Interviewer: A tyrosine on one of the target's strands meets a pair of the binder's nonpolar side chains. The target is a cupin domain-containing protein from Mesorhizobium, possibly just one domain of it.

Target sequence: MAEDVKNLTVESGTTLSYRNHPLCDVNDHVVRMSVMTEAFYWHLHPDSDEVFMGIEGRLAIDLEHTTVELGPNDLYCVKKGMAHRTRPLTERSVNLTLERAIMETIRIESPTPG

Starting minibinder, 88 residues: MKNMTKEEIKKALEYQIQVYKRELRDKEWSKEILERMLKKAKKKYKKNPKSKKIKAKIENIEAVIELVEEEMKVTEEKLKETEEELNQ

Structure prediction before any mutation:
């Protein structure tokens, strides 16, 4: 069954505020969009990698020992089990993710000892 | 032509139930973030009640919360229907 073409500018323009929603299924995986205007909690996924792709603005992905920054056209894969937190570095950021459609998320406290 | 066995149909329904449950969990967390943002924006508005910018932000956050709540309601209905189909 054919899907309609999705325009990412249109999809992100449904909100000026924080939103995360699915765009399409790819077998047992899903492409989702995040519009970020606020930080998300520290968490991990024990059962799925999560690819991040920058679309608009800049996104920080905080990891246990480093921070990765994504701008438009940047791609980064957070491996399963890796604690991370996402936050916009600009007033607003837009990114896609690709992960398993059935993916556990475990909210945690900050992983840094200090 | 028949392409799926009774067991394959059962597995497909079980898979779909887990997808809906994941979607509900994600929407619940999105709503939690939006509600935190709303609380912070309302505190700022009390300090500057003539700000059209802060008022517009509050209204936008409220609209997105309503959208998420509508999406959760639809997903909950689909989950219930799928669970009923599995148990028939």
């Amino acid at each position: 069954m054919a899907e309609d073409v999705k325009n990412l500018t249109v999809e992100s323009g449904t909100t000026l505020s924080y939103r995360n929603h699915p765009l399409c299924d790819v077998n047992d995986h899903v492409v989702r969009m995040s519009v970020m205007t606020e930080a998300f909690y520290w968490h991990l996924h024990p059962d799925s990698d999560e690819v991040f792709m920058g679309i608009e603005g800049r996104l920080a992905i905080d990891l246990e020992h480093t921070t990765v920054e994504l701008g438009p056209n940047d791609l980064y894969c957070v491996k399963k089990g890796m604690a991370h937190r996402t936050r916009p570095l600009t007033e607003r950021s837009v990114n896609l993710t690709l992960e398993r459609a059935i993916m556990e998320t475990i909210r945690i406290e900050s992983p840094t000892p200090g | 032509m028949k392409n799926m066995t009774k067991e394959e149909i059962k597995k497909a329904l079980e898979y779909q139930i887990q997808v809906y449950k994941r979607e509900l969990r994600d929407k619940e967390w999105s709503k939690e973030i939006l509600e935190r943002m709303l609380k912070k924006a309302k505190k700022k508005y009390k300090k500057n009640p003539k700000s059209k910018k802060i008022k517009a932000k509050i209204e936008n956050i409220e609209a997105v919360i309503e959208l998420v709540e509508e999406e959760m309601k639809v997903t909950e209905e689909k989950l219930k229907e799928t669970e009923e189909e599995l148990n028939q």

Designer: That is target Y18, facing the binder's first helix. Every structure and outcome here is a model prediction, not an experimental finding.

Interviewer: Take I33F and I61P. Binder I33 packs against target Y18, F40 and Y41; I61, in the second helix, grazes target S17. With only these substitutions, does predicted binding stay the same?

Designer: No, it increases, making this the incumbent, our best design so far. F33 keeps those aromatic partners and P61 rests on S17, though binder N60 loses its hydrogen bonds there. A ring may suit the aromatic patch, but neither substitution is isolated.

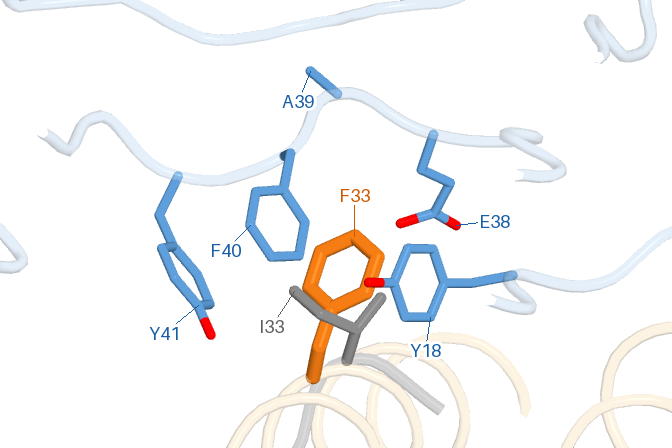
I33F beside target Y18, F40 and Y41, with the old side chain gray, the new one orange and target residues blue. In every panel, a dashed line is a polar contact in that particular model; the text follows the consensus of the predictions, so the two can differ.

Interviewer: Now Y15F and R36N, in the first helix. Y15 lies against target D28 and I102; R36 has no steady partner. Which way does predicted binding move?

Designer: Neither way, so the incumbent stays. F15 keeps both contacts, suggesting the hydroxyl is dispensable. N36 hydrogen-bonds to target Y41 without evident benefit.

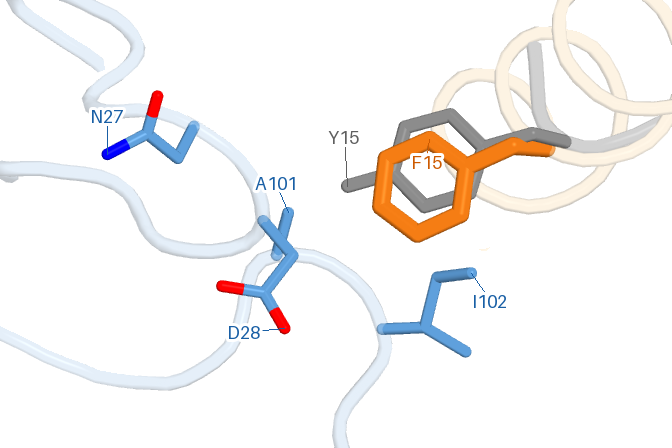
Y15F near target D28 and I102.

Interviewer: Does Y15F with K57R leave modelled binding intact? K57, in the second helix, lacks a lasting contact.

Designer: Yes, essentially untouched, and the incumbent holds. F15 packs as before, and R57 finds no partner either.

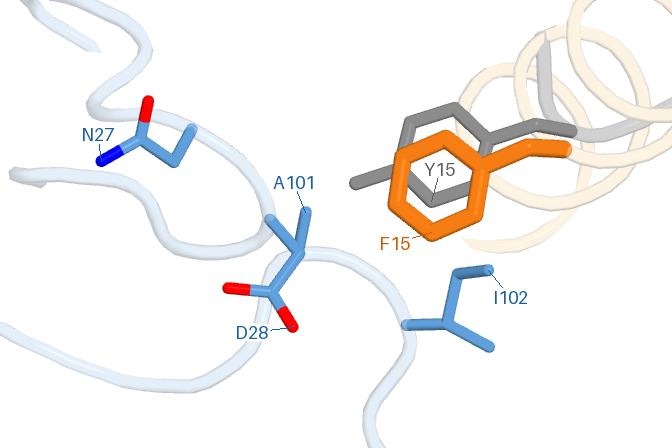
Y15F beside target N27, D28, A101 and I102.

Interviewer: Rate Y15K, V19F and W29V for predicted affinity. Besides Y15's packing, V19 touches target I102, and W29 covers target Y41, T105 and R107.

Designer: Strongly negative, most likely, so they are dropped. K15 only brushes its partners, F19 shifts to target V30 and A101, and V29 retains just Y41. Losing broad aromatic surfaces may be the cost.

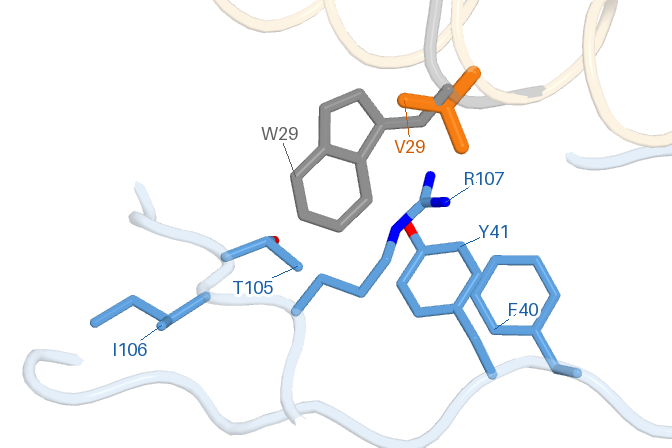
W29V near target Y41, T105 and R107.

Interviewer: Suppose the binder carries Y15F, Q18G and N60D. Q18 joins Y15 against target I102, and N60 skims the target's T15–S17 loop. Is stronger binding expected?

Designer: Yes, and this becomes the incumbent. F15 keeps its packing and G18 hardly reaches I102, while D60 hydrogen-bonds to target T15, S17 and the backbone of L16 and S17. A carboxylate plausibly suits those hydroxyl and amide donors, though this step cannot apportion credit.

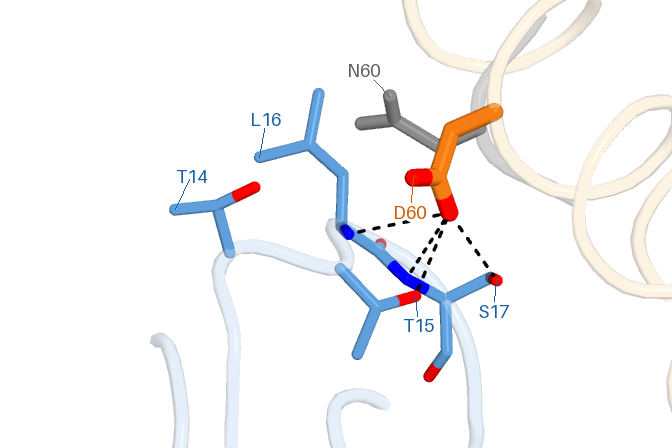
N60D beside target T14, T15, L16 and S17.

Interviewer: Neither binder K43 nor A63 has a steady target contact. With K43A and A63G, does predicted binding stay the same?

Designer: Yes, and we keep the incumbent. The replacements make no lasting contact either, which probably explains it.

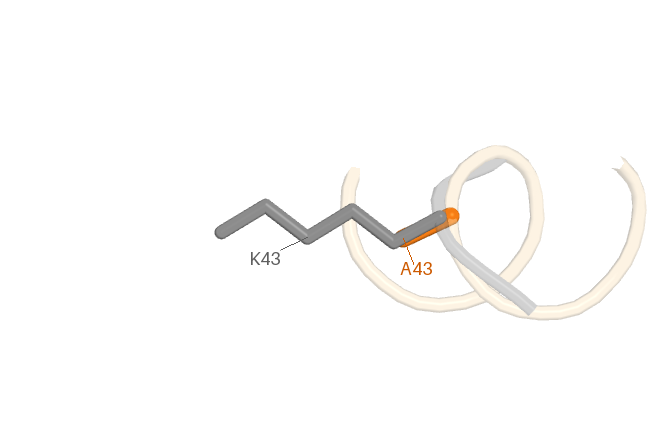
K43A, with no target residue close enough to draw.

Interviewer: Consider R22F, D26W and F33D, all in the first helix. R22 forms a salt bridge with target E99, hydrogen-bonds to the backbone of R100 and A101, and packs against I102 and M103. D26 pairs with target R32, and F33 lies against target Y18 and E38–Y41. Which direction does the prediction take?

Designer: Sharply downward, so they are discarded. No reliable bound arrangement emerges. Removing salt bridges while putting charge in an aromatic patch could explain that.

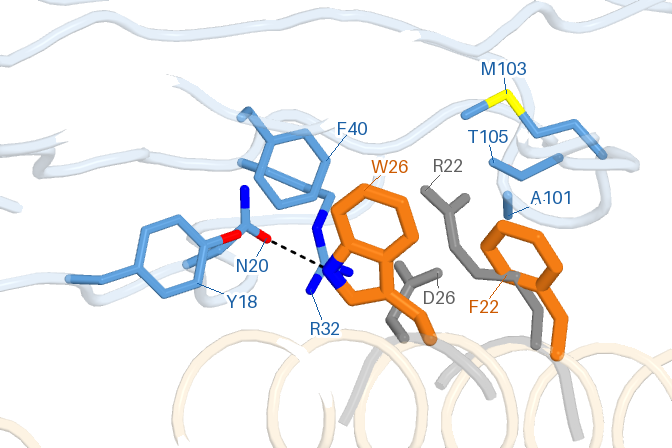
R22F and D26W near target Y18, R32, A101 and M103.

Interviewer: Do Q16A, S30D and A41S leave computed binding intact? Of these first-helix residues, only S30 steadily touches the target, at Y18.

Designer: Yes, about level, so the incumbent remains. D30 adds a hydrogen bond to Y18, but binder D60 loses its bond to target T15, perhaps an even trade.

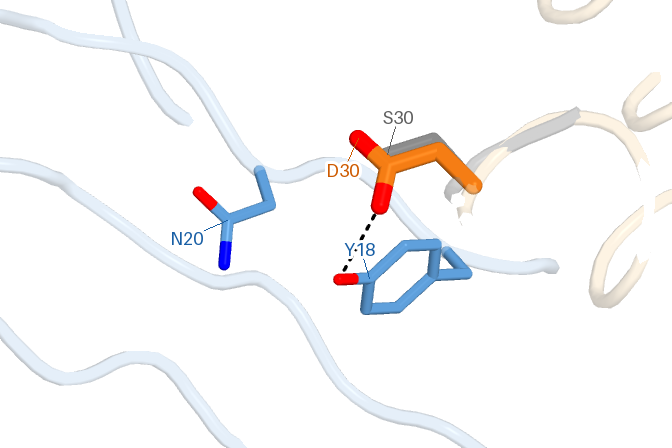
S30D beside target Y18 and N20.

Interviewer: Rate E23Y, W29Y and R36Y for predicted affinity. E23 grazes target P22, W29 spans target F40, Y41, T105 and R107, and R36 now leans on Y41.

Designer: Most likely very negative; none is kept. Y23 packs against P22, but Y29 holds only T105 and Y36 has no steady partner. Grip on the target's S17 loop also loosens. Tyrosine may be too small to replace tryptophan.

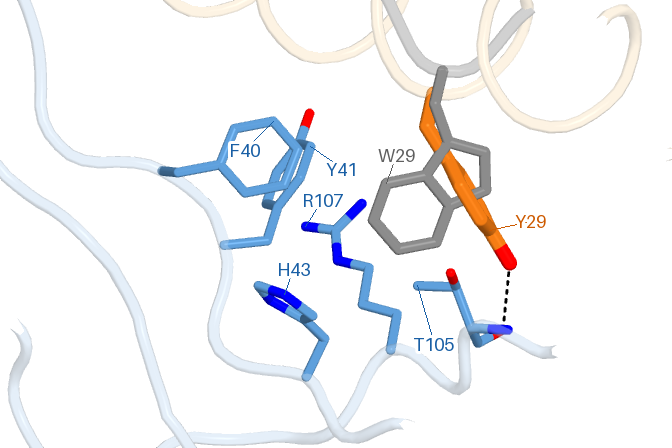
W29Y near target F40, Y41, T105 and R107.

Interviewer: R22I and S30L replace the arginine engaging target E99–M103 and the serine on target Y18. Would modelled binding strengthen?

Designer: No, it would weaken greatly, so the incumbent stands. The model cannot place this binder with confidence. Isoleucine offers neither arginine's charge nor its side-chain hydrogen bonds, though L30 may contribute.

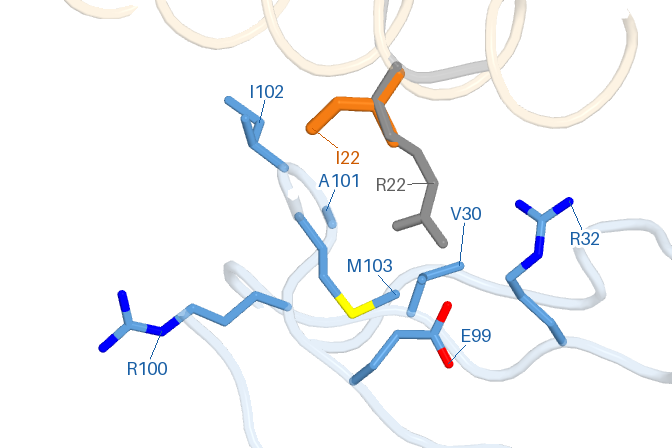
R22I, laid onto the earlier design's pose, near target R32 and E99–M103.

Interviewer: Take F15L, R25N and F33L. F15 touches target D28 and I102, R25 brushes target M103 and E104, and F33 sits in the aromatic patch. Does predicted binding stay the same?

Designer: No, it decreases, and they are set aside. L15 keeps only I102, N25 grazes target T105, and L33 keeps only target Y18 and F40. Leucine seems to cover less than the rings do.

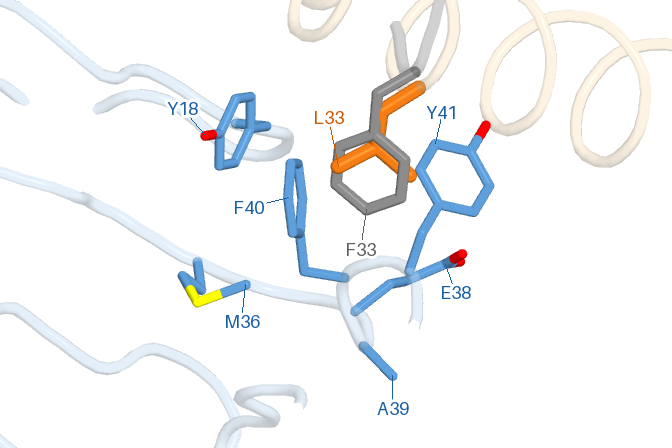
F33L among target Y18, E38, A39, F40 and Y41.

Interviewer: What direction is predicted for A12V, R36N and K57R? Only R36 has a steady partner beforehand, target Y41.

Designer: No real change, so the incumbent continues. V12 stays unengaged, N36 hydrogen-bonds to Y41, and R57 reaches target L16 and E91. The contacts don't explain why these additions bring nothing.

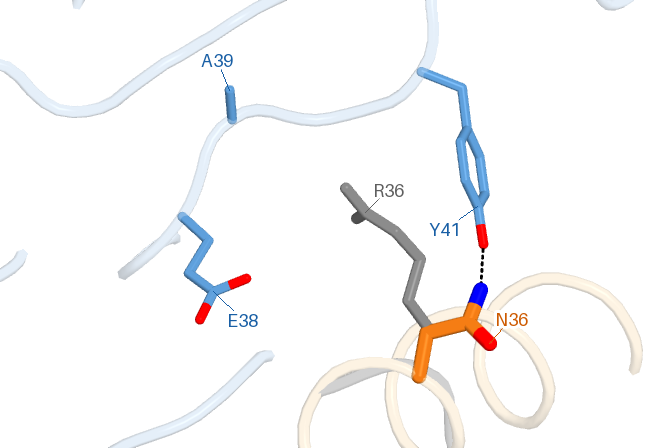
R36N near target E38, A39 and Y41.

Interviewer: Do K43A, I58V and P61I leave predicted binding intact? P61 rests on target S17; the others lack steady contacts.

Designer: Yes, essentially, and the incumbent is retained. I61 also packs against S17, so proline appears unnecessary, hinting that F33 matters more in the first step.

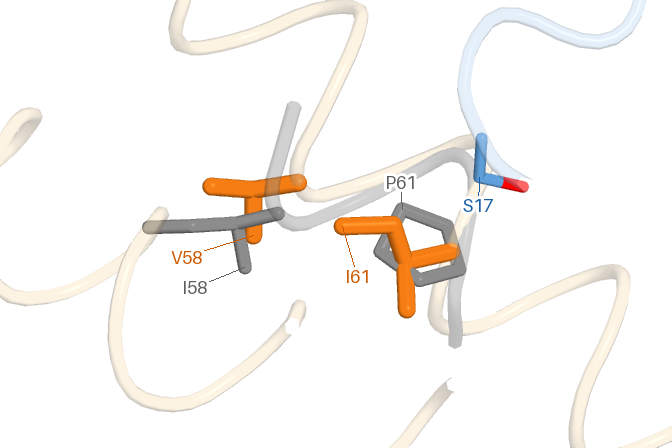
P61I and I58V, shown with target S17.

Interviewer: Rate F15L, R36K and V68G for modelled affinity. F15 meets target D28 and I102, R36 meets target Y41, and second-helix V68 skims target R19.

Designer: Most likely a large negative, so they go no further. K36 keeps Y41, but L15 loses D28, and neither G68 nor binder L67 holds R19. Glycine may loosen the helix, compounding the lost ring.

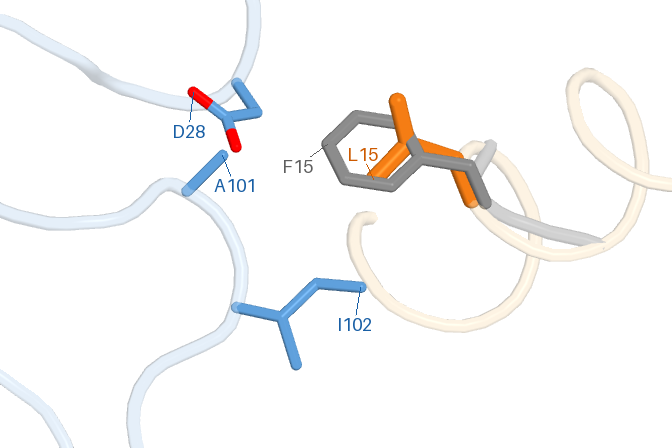
F15L near target D28, A101 and I102.

Interviewer: With K57R and P61I, replacing an unengaged lysine and the proline on target S17, would predicted binding strengthen?

Designer: No, it would stay about the same, as does the incumbent's standing. I61 keeps S17, and R57 bonds to target L16, T37 and E38. Its partners vary between variants, suggesting a mobile side chain.

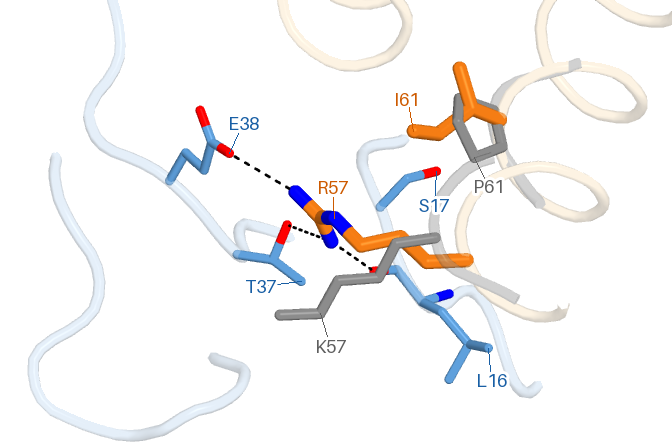
K57R and P61I near target L16, S17, T37 and E38.

Interviewer: R22D and F33E replace the residues on target E99–M103 and the aromatic patch. Does computed binding remain the same?

Designer: No, it falls steeply, and they are dropped. D22 merely brushes target A101–M103, without the salt bridge, and E33 retains only target Y18 and F40. Acids probably suit neither E99's neighborhood nor the rings.

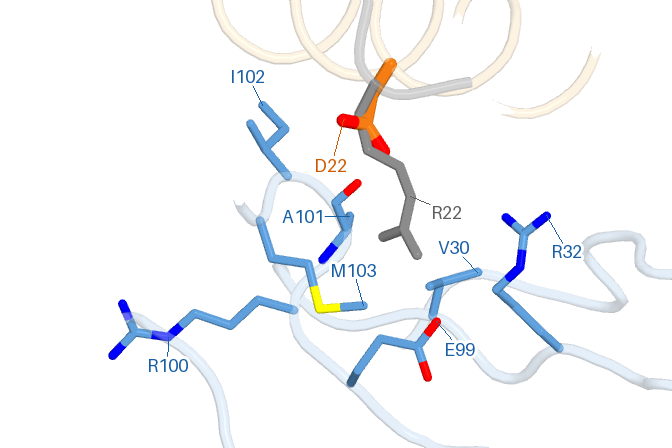
R22D near target R32 and E99–M103.

Interviewer: And the predicted direction for P61E and V68I? P61 packs against target S17, and V68 grazes target R19.

Designer: Level, leaving the incumbent in place. E61 adds a hydrogen bond to S17, I68 still only grazes R19, and binder D60 loses its bond to target T15. Position 61 seems tolerant.

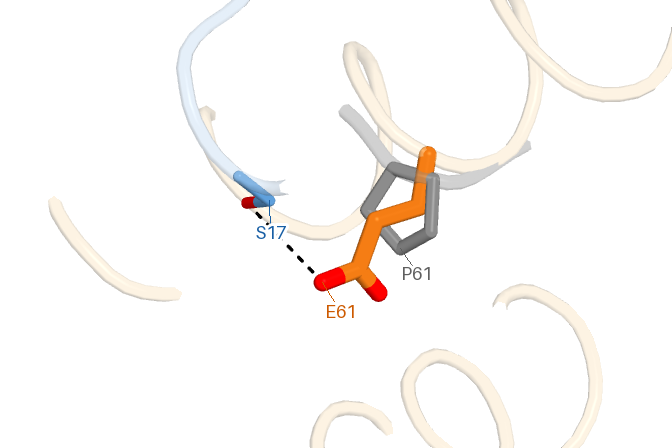
P61E beside target S17.

Interviewer: Which design comes out best overall?

Designer: The one carrying Y15F, Q18G, I33F, N60D and I61P. It is predicted to bind better than the start, with a confidently modelled interface.

Its sequence: MKNMTKEEIKKALEFQIGVYKRELRDKEWSKEFLERMLKKAKKKYKKNPKSKKIKAKIEDPEAVIELVEEEMKVTEEKLKETEEELNQ

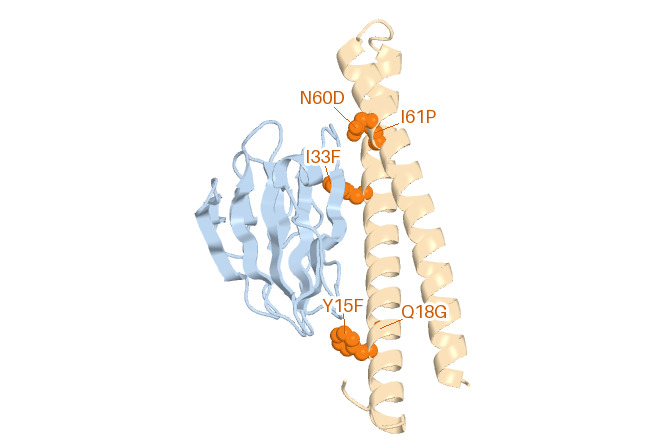
The final complex, target pale blue and binder pale orange, with side chains that differ from the start as orange spheres.

Interviewer: What does this target want from a binder?

Designer: The predictions favor arginine at binder position 22 for target E99 and the nearby backbone, tryptophan at 29 across target F40, Y41, T105 and R107, phenylalanine at 33 against target Y18, F40 and Y41, and an aromatic ring at 15 over target I102. Aspartate at 60 appears to suit the target's T15–S17 loop. Binder D26, E32, K40 and E71 supply salt bridges to target R32, R107, E38 and R19, respectively.

Binder positions 43, 57 and 61 look permissive, and extra hydrogen bonds need not help. The predictions argue against replacing R22, shrinking the rings at 15, 29 or 33, putting an acid at 33, or using glycine at 68. Since substitutions always come in groups here, each preference remains an inference.